User: The target is a YraN family protein from Bdellovibrionales, and the sequence shown may be only one domain of it. The binder is a nanobody. Both chains are numbered sequentially from their first residue, so the binder's numbers are not standard antibody numbering.
Target: MIFLLQKNNWVLEFQRFKTVVAEVDLIFSKDDRIFLIEVKKLNDDWRAFQRVGRNQYFSLQKNLVYLSTRLPAFRFESFVCWVDRLNRISFVRVD
Starting binder: DVQLQASGGGSVQAGGSLRLSCVASQNISTIFSIGWYRQVPGSQRERVALIMADGIDYAGSVEGRFTISRDNAKNSIYLQMNNLKPEDSAVYYCRALYRGRYWGQGTQVTVSS

Here is the predicted structure of the unmutated complex.
């Protein structure tokens, strides 16, 4: 996953980044965009996509607000990245 | 805007040490993230070590060998590089995230075997 994003000019900014409000698994940037990414493992059929858990949604939203206030020149987006047993990935945007 | 002035590069034998310095024109205690990237010709800049509000992040290839620190009174950060290897040879850049993305000029580090 990290290699594929970097191959497309995404810059890995942080891993397991702790703020005063919550932890973020991965933060990437590209130009003026900053991506907050939470990584989850899928142990079952990928067609049974789960909704984003309440705790992960809450953590992502806390950091979205916190970081966007401190970095106003950037546009923030948040995602949950699902990784299955075959290392196939899918991104789900979380508004 | 943030202006960044990096220094301290040079040539050293493998196993040696160097210390890089970066002076910021802004109070670094208000900067979200400040730290070091490096670039080998033909490659993208890669993260080396970053300081953010509540933590320090190292690239795996340098963890245990490099130490980033800051002196808020001098608006400066430092990179202590120990047990240097030839693969650490690169141009090192200081970078800040503060309202935007800001880069200093590069300083060359060359490690000979």
């Amino acid at each position: 996953m990290i290699f594929l994003l970097q191959k497309n000019n995404w810059v890995l900014e942080f891993q397991r980044f702790k703020t005063v409000v919550a932890e973020v698994d991965l933060i990437f940037s590209k130009d003026d965009r900053i991506f907050l990414i939470e990584v989850k493992k899928l142990n079952d059929d990928w067609r049974a996509f789960q909704r984003v858990g309440r705790n992960q949604y809450f953590s992502l939203q806390k950091n979205l607000v916190y970081l966007s206030t401190r970095l106003p020149a950037f546009r923030f987006e948040s995602f949950v990245c699902w990784v299955d047993r075959l290392n196939r990935i899918s991104f789900v945007r979380v508004d | 805007d943030v202006q960044l002035q990096a220094s301290g590069g040079g040539s050293v034998q493998a196993g040696g040490s160097l210390r890089l310095s970066c002076v910021a024109s802004q109070n670094i205690s208000t900067i979200f993230s400040i730290g070091w990237y490096r670039q080998v010709p033909g490659s993208q800049r890669e993260r080396v070590a970053l300081i953010m509000a509540d933590g320090i992040d190292y690239a795996g290839s340098v963890e245990g060998r490099f130490t980033i620190s800051r002196d808020n009174a001098k608006n400066s950060i430092y990179l202590q590089m120990n047990n240097l290897k030839p693969e650490d040879s690169a141009v090192y850049y200081c970078r800040a995230l503060y309202r935007g993305r800001y880069w200093g000029q590069g300083t060359q580090v060359t490690v000979s075997s």
What does the binding site look like?

Reply: It centres on a target strand running from Val11 to Lys18, flanked by a helix carrying Tyr66, Leu67 and Arg70 and a loop from Leu71 to Phe74. Greasy and aromatic side chains sit beside charged ones such as Glu13 and Arg70. In the starting model, binder Phe32, Leu50 and Met52 pack on target Phe14, while binder Arg95 and Arg101 form salt bridges with target Glu13. Both the structures and the verdicts on binding here are computed, by a model that scores predicted interfaces; nothing has been measured.

User: Start with CDR2. Ala53 has no steady contact with the target. Suppose A53D were introduced into the binder. What would happen to its binding?

Reply: It would likely improve, so this candidate becomes the reference. Asp53 is modelled with a hydrogen bond to target Tyr66 and a salt bridge to target Arg70, and binder Phe32 now packs on Arg70 too. The likely reason is charge: an acidic side chain suits a spot near a basic one.

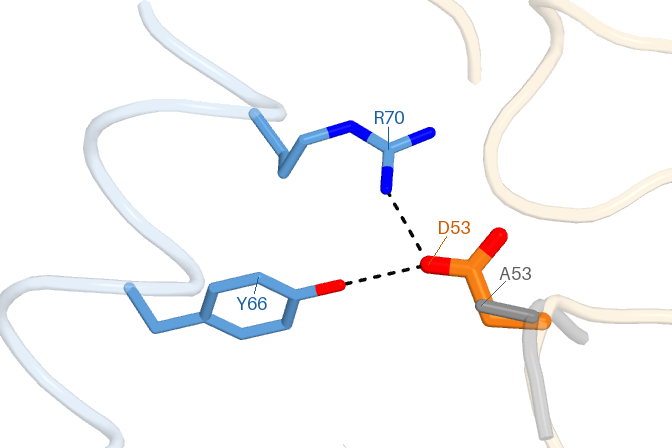
A53D in close-up, with the old side chain gray, the new one orange, and target residues Tyr66 and Arg70 blue. In every panel, a dashed line is a polar contact in that particular model; the text follows the consensus of the predictions, so the two can differ.

User: Next, F32W and G100M together. Phe32, in CDR1, packs on target Phe17, Leu67, Arg70 and Leu71. Gly100, in CDR3, only grazes Ala73 and Phe74. Would you expect the pair to destabilise the complex?

Reply: Yes, the complex is predicted to be much less stable, and the reference is unchanged. The model finds no placement it trusts, so there are no new contacts to read. Both new side chains are larger than the old ones, and crowding is a plausible cause, but the pair can't be separated.

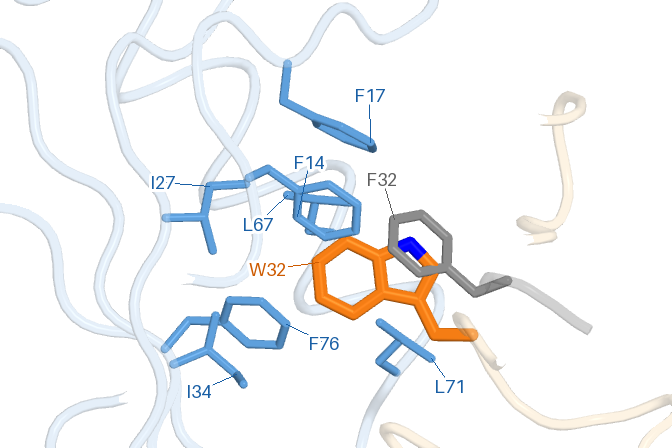
F32W in close-up, with target residues Phe14, Phe17, Ile27, Ile34, Leu67, Leu71 and Phe76.

User: True or false: D54Y would boost the binder's affinity for the target. Asp54, in CDR2, packs on target Thr19.

Reply: False; predicted affinity goes down, and the reference stays. Tyr54 has no reliably modelled position, so its contacts are unknown. Tyrosine is much bulkier than aspartate, and it may simply fit poorly here.

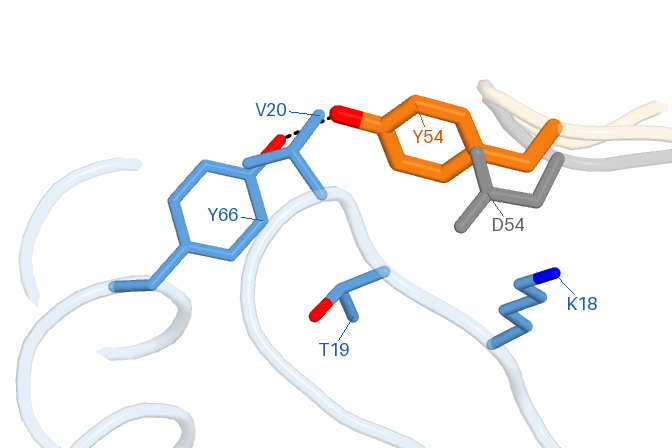
D54Y in close-up, with target residues Lys18, Thr19, Val20 and Tyr66.

User: Quick question: does F32D with D54E make the binder bind better? Phe32 still packs on target Phe17, Leu67, Arg70 and Leu71, and Asp54 on Thr19.

Reply: No, it is predicted to bind far worse, and the reference holds. Again the interface isn't modelled with confidence. F32D swaps a large aromatic ring for a small charged group where the old residue packed partly on greasy side chains, which probably hurts. D54E keeps the charge and adds a little length, but its own share is unknown.

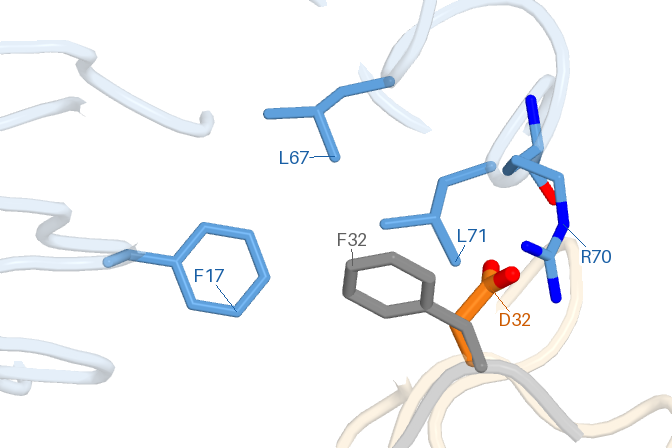
F32D laid onto the earlier design's pose, with target residues Phe17, Leu67, Arg70 and Leu71.

User: Suppose G55Q and R101D were introduced together. Gly55, in CDR2, has no steady target contact. Arg101, in CDR3, hydrogen-bonds to target Ser29 and to the backbone of Asp31, and packs on Phe74. What would happen to binding?

Reply: It would likely improve by a large margin, and this candidate becomes the reference. Gln55 is modelled packing on target Phe14, Phe17 and Lys18, with a hydrogen bond to the backbone of Lys18. Asp101 keeps only the packing on Phe74. Nearby, binder Asp57 gains a hydrogen bond to the backbone of Gln15, while Asp53 loses its salt bridge with Arg70. Gln55 probably helps by offering a long polar side chain where glycine had none, but nothing here isolates it from R101D.

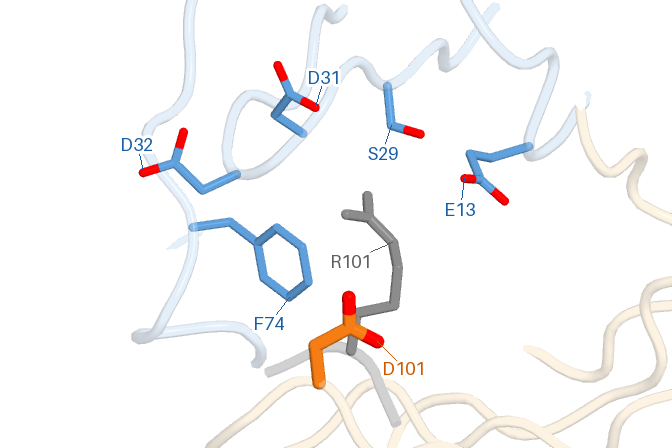
R101D in close-up, with target residues Glu13, Ser29, Asp31, Asp32 and Phe74.

User: Now F32L with D57S. Phe32 packs on target Leu67, Arg70 and Leu71. Asp57, in CDR2, packs on Phe14 and hydrogen-bonds to the backbone of Gln15. Would you expect this to destabilise the complex?

Reply: Yes, strongly, according to the prediction, so the reference is kept. No dependable pose emerges for either new residue. Leucine is greasy but lacks phenylalanine's aromatic ring, and serine is shorter than aspartate and uncharged. Either loss could contribute, and the two can't be told apart.

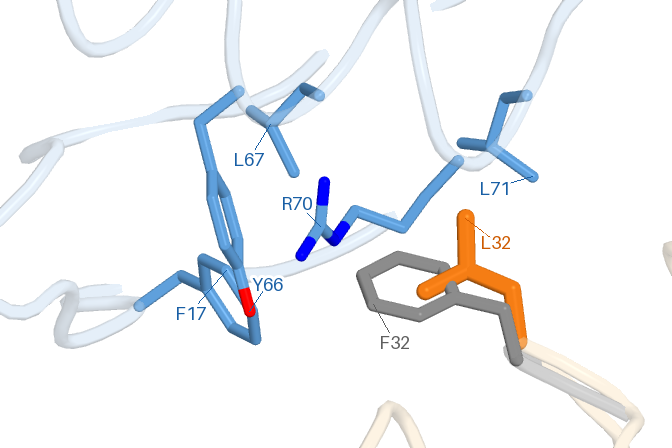
F32L laid onto the earlier design's pose, with target residues Phe17, Tyr66, Leu67, Arg70 and Leu71.

User: True or false: Y98T would boost affinity. Tyr98, in CDR3, makes only light contact with target Arg70, Leu71 and Pro72.

Reply: False; predicted affinity falls a long way, and the reference remains. The model has no trusted position for Thr98. Threonine is smaller and not aromatic, but Tyr98 touched the target so lightly that the contacts don't explain so large a drop.

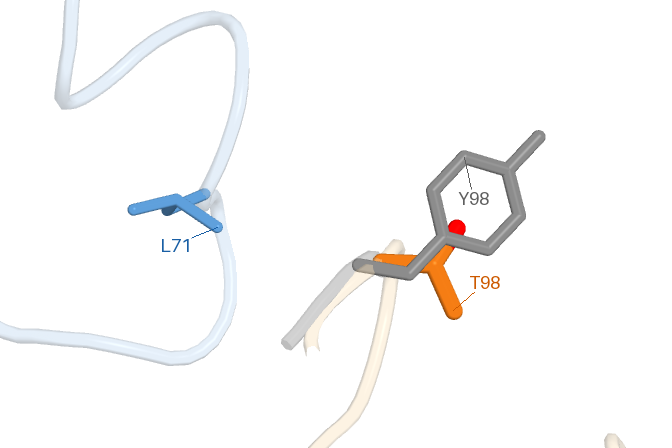
Y98T laid onto the earlier design's pose, with target residue Leu71.

User: Quick question: does L50Y with R95F bind better? Leu50, in CDR2, packs on target Glu13 and Phe14. Arg95, in CDR3, forms a salt bridge with Glu13.

Reply: No, it is expected to bind far worse, and the reference stands. Neither new side chain is placed with confidence. Phenylalanine carries no charge, so it can't replace the salt bridge to Glu13, which is a plausible part of the loss. How much L50Y adds is unclear.

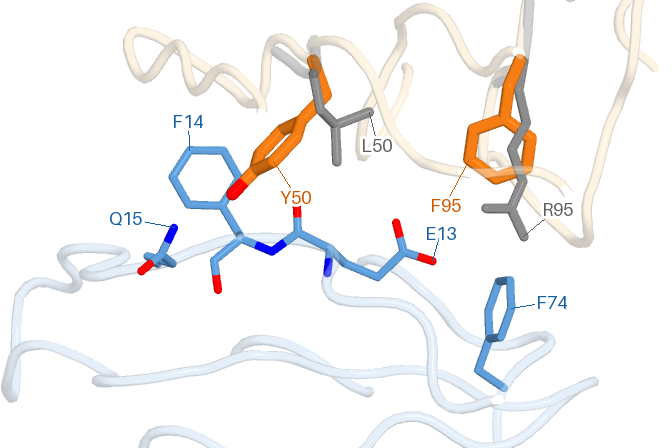
L50Y and R95F laid onto the earlier design's pose, with target residues Glu13, Phe14, Gln15 and Phe74.

User: Suppose L97M and Y98T were introduced together. Leu97, in CDR3, packs on target Phe74, and Tyr98 lightly touches Arg70, Leu71 and Pro72. What would happen?

Reply: Binding would likely improve, and this candidate becomes the reference. Met97 still packs on Phe74, and Thr98 keeps the same light contacts. Binder Arg47, in the framework, now packs on target Glu13. Y98T alone was predicted to be very harmful, so its effect seems to depend on residue 97. These contacts don't show why, and L97M hasn't been tried alone.

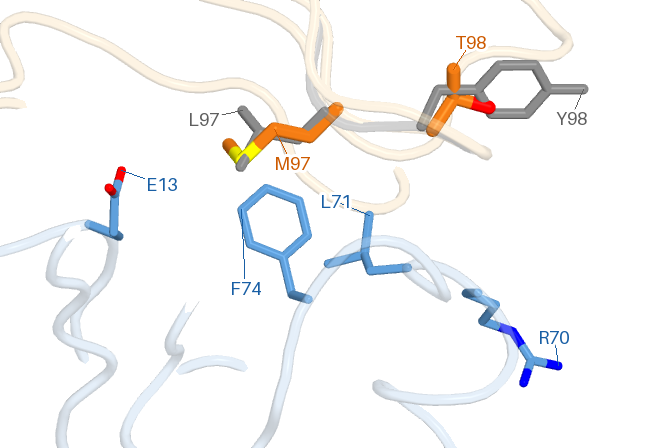
L97M and Y98T in close-up, with target residues Glu13, Arg70, Leu71 and Phe74.

User: Would you expect R99K to destabilise the complex? Arg99, in CDR3, lightly touches target Pro72 and Ala73.

Reply: No, predicted stability stays about the same, and the reference doesn't change. Lys99 has the same slight contacts. Both side chains are long and positively charged, which probably makes the swap a quiet one.

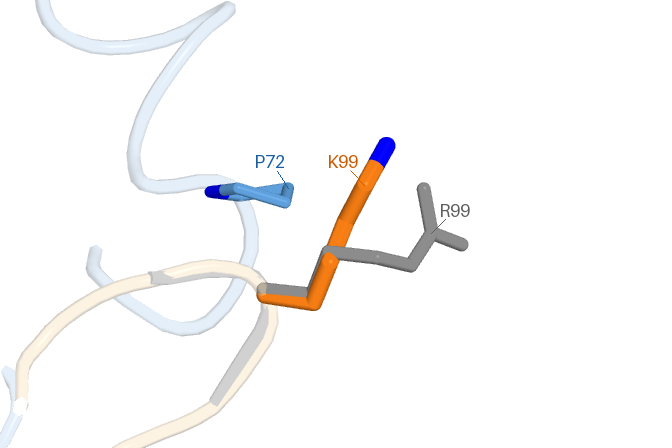
R99K in close-up, with target residue Pro72.

User: True or false: I28V would boost affinity. Ile28, in CDR1, has no steady contact with the target.

Reply: False; predicted affinity drops sharply, and the reference is retained. Val28 makes no steady contact either. Valine is only slightly smaller than isoleucine, and the contacts offer no explanation for the result.

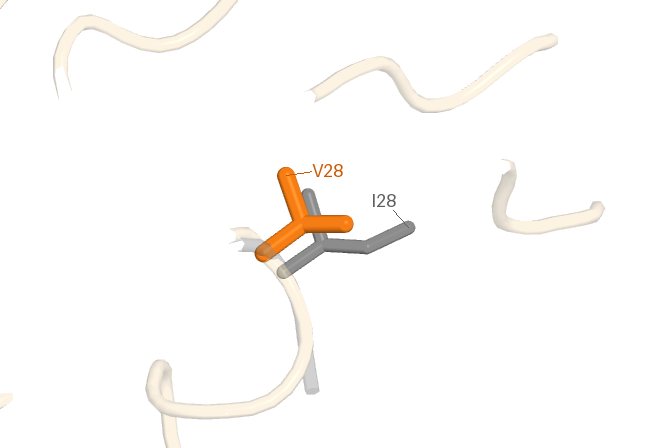
I28V in close-up, with no target residue near enough to be drawn.

User: Quick question: does S33A with R99K bind better? Ser33, in CDR1, has no steady target contact, and Arg99 lightly touches Pro72 and Ala73.

Reply: No, binding is predicted to stay about the same, and the reference is unchanged. Ala33 also lacks a steady contact, and Lys99 repeats the light touches of Arg99. Binder Phe32 gains packing on target Tyr66, without a visible benefit. Losing a small polar group that wasn't engaging the target probably costs little.

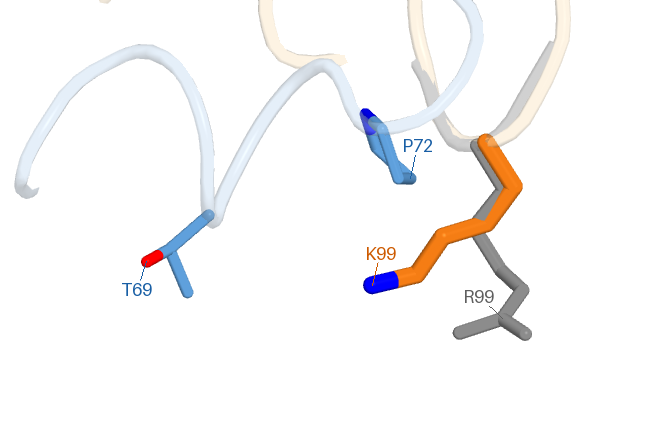
R99K in close-up, from the candidate that also carries S33A, with target residues Thr69 and Pro72.

User: Suppose D53Y and T98L were introduced. Asp53 packs on target Phe17 and hydrogen-bonds to Tyr66, and Thr98 lightly touches Arg70, Leu71 and Pro72. What would happen?

Reply: Binding would probably weaken greatly, so the reference stays. The model can't place either new residue reliably. D53Y replaces a compact acidic side chain with a bulky neutral one, which may cost the contact with Tyr66. T98L, which trades a polar side chain for a greasy one, could also be to blame.

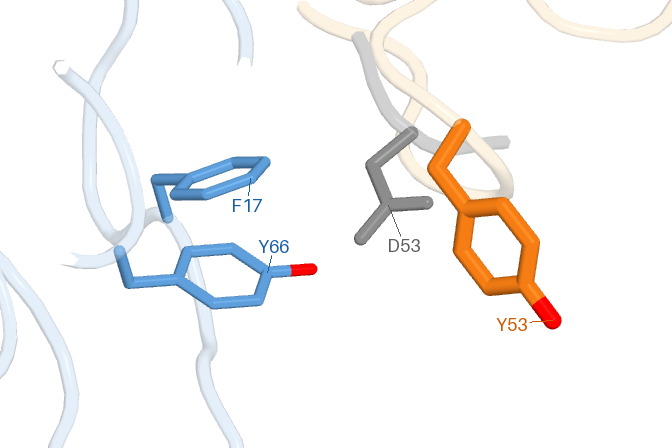
D53Y laid onto the earlier design's pose, with target residues Phe17 and Tyr66.

User: Would you expect M97W to destabilise the complex? Met97 packs on target Phe74.

Reply: Yes, the complex is predicted to be less stable, and the reference is kept. Yet Trp97 is modelled packing on more of the target: Glu13, Ser29, Ile34, Leu71 and Phe74. More contact isn't automatically better. Tryptophan's bulk may strain the fit, though the contacts alone don't show it.

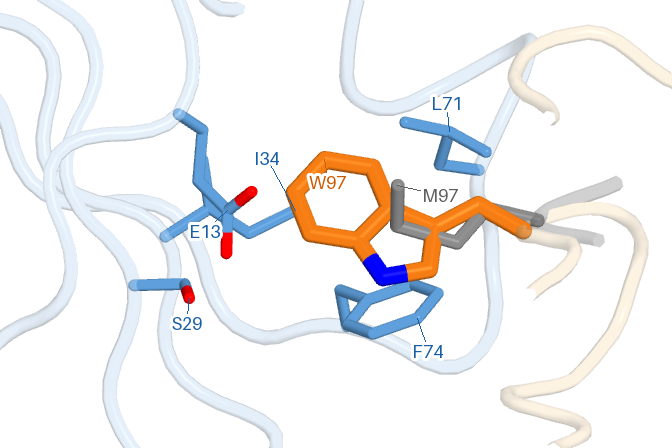
M97W in close-up, with target residues Glu13, Ser29, Ile34, Leu71 and Phe74.

User: True or false: D54G with R99K would boost affinity. Asp54 no longer has a steady target contact in this reference, and Arg99 has only its light touches on Pro72 and Ala73.

Reply: False; predicted affinity stays roughly level, and the reference doesn't move. Gly54 makes no steady contact, and Lys99 keeps the light ones. With Asp54 already unengaged, removing its side chain probably gives up little.

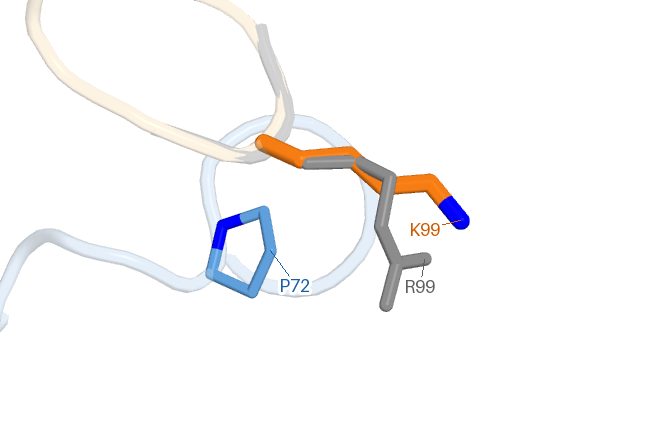
R99K in close-up, from the candidate that also carries D54G, with target residue Pro72.

User: Quick question: does S29D make the binder bind better? Binder Ser29, in CDR1, has no steady target contact.

Reply: No, it is predicted to bind far worse, and the reference remains. Asp29 has no trusted placement. The substitution adds a negative charge, but with no contact before and none readable after, the cause stays open.

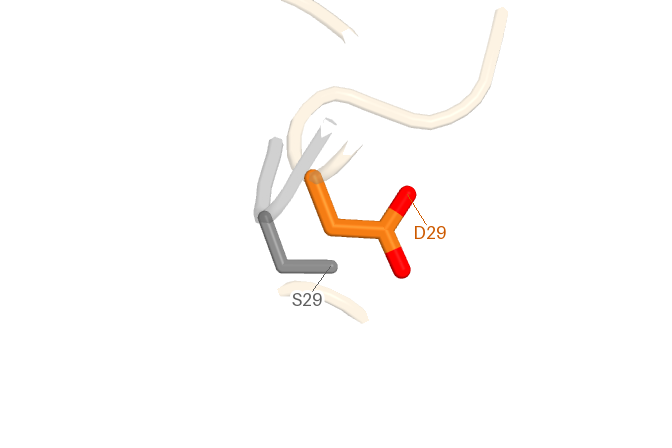
S29D in close-up, with no target residue near enough to be drawn.

User: Suppose T98S were introduced. Thr98 lightly touches target Arg70, Leu71 and Pro72. What would happen?

Reply: Probably little change at all, so the reference stands. Ser98 makes the same light contacts. Both residues are small and polar, which likely explains the similarity.

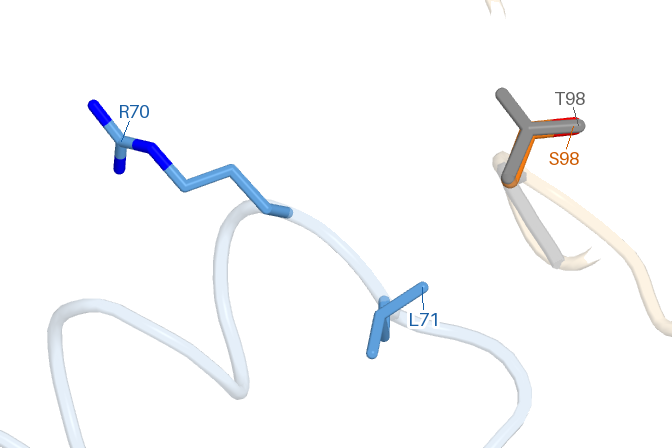
T98S in close-up, with target residues Arg70 and Leu71.

User: Which design is the overall best, and how does it compare with the start?

Reply: It is the reference that carries A53D, G55Q, L97M, Y98T and R101D, and it is predicted to bind far better than the starting binder.
Best design: DVQLQASGGGSVQAGGSLRLSCVASQNISTIFSIGWYRQVPGSQRERVALIMDDQIDYAGSVEGRFTISRDNAKNSIYLQMNNLKPEDSAVYYCRAMTRGDYWGQGTQVTVSS

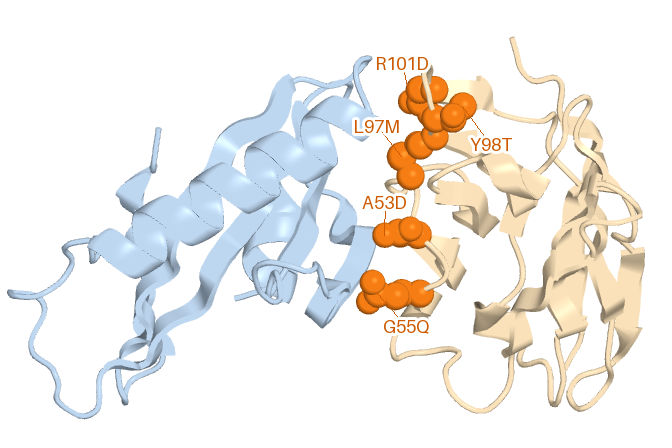
The whole final complex, with the target pale blue, the binder pale orange, and the side chains that differ from the start shown as orange spheres.

User: So what does this target want from a binder?

Reply: The predictions favor a greasy core ringed by well-placed polar and charged groups. Phe32 covers target Leu67, Arg70 and Leu71; Trp, Asp and Leu there all came with large predicted losses, though always alongside a second substitution. Leu50 and Met52 pack on Phe14, and Met52 also reaches Phe17.

Around that core, Arg95 pairs with Glu13, so a positive charge looks worth keeping. Asp53 suits the area near Tyr66, and a long polar side chain at 55 can reach Phe14, Phe17 and the backbone of Lys18. Asp57 hydrogen-bonds to the backbone of Gln15. The evidence for Gln55, Arg95 and Asp57 comes from paired substitutions, so it is suggestive only.

At 97, a medium-sized greasy residue facing Phe74 is favored over tryptophan. Thr98 is predicted to work with Met97 but not with Leu97, so those two positions are best considered together. Ser98 and Lys99 look tolerated, as do Ala33 and Gly54 when paired with Lys99.

The predictions advise against bulk at 54, and against judging a substitution by its contact count. They also advise caution at 28 and 29: neither residue touches the target steadily, yet I28V and S29D both carry large predicted penalties that the contacts can't explain.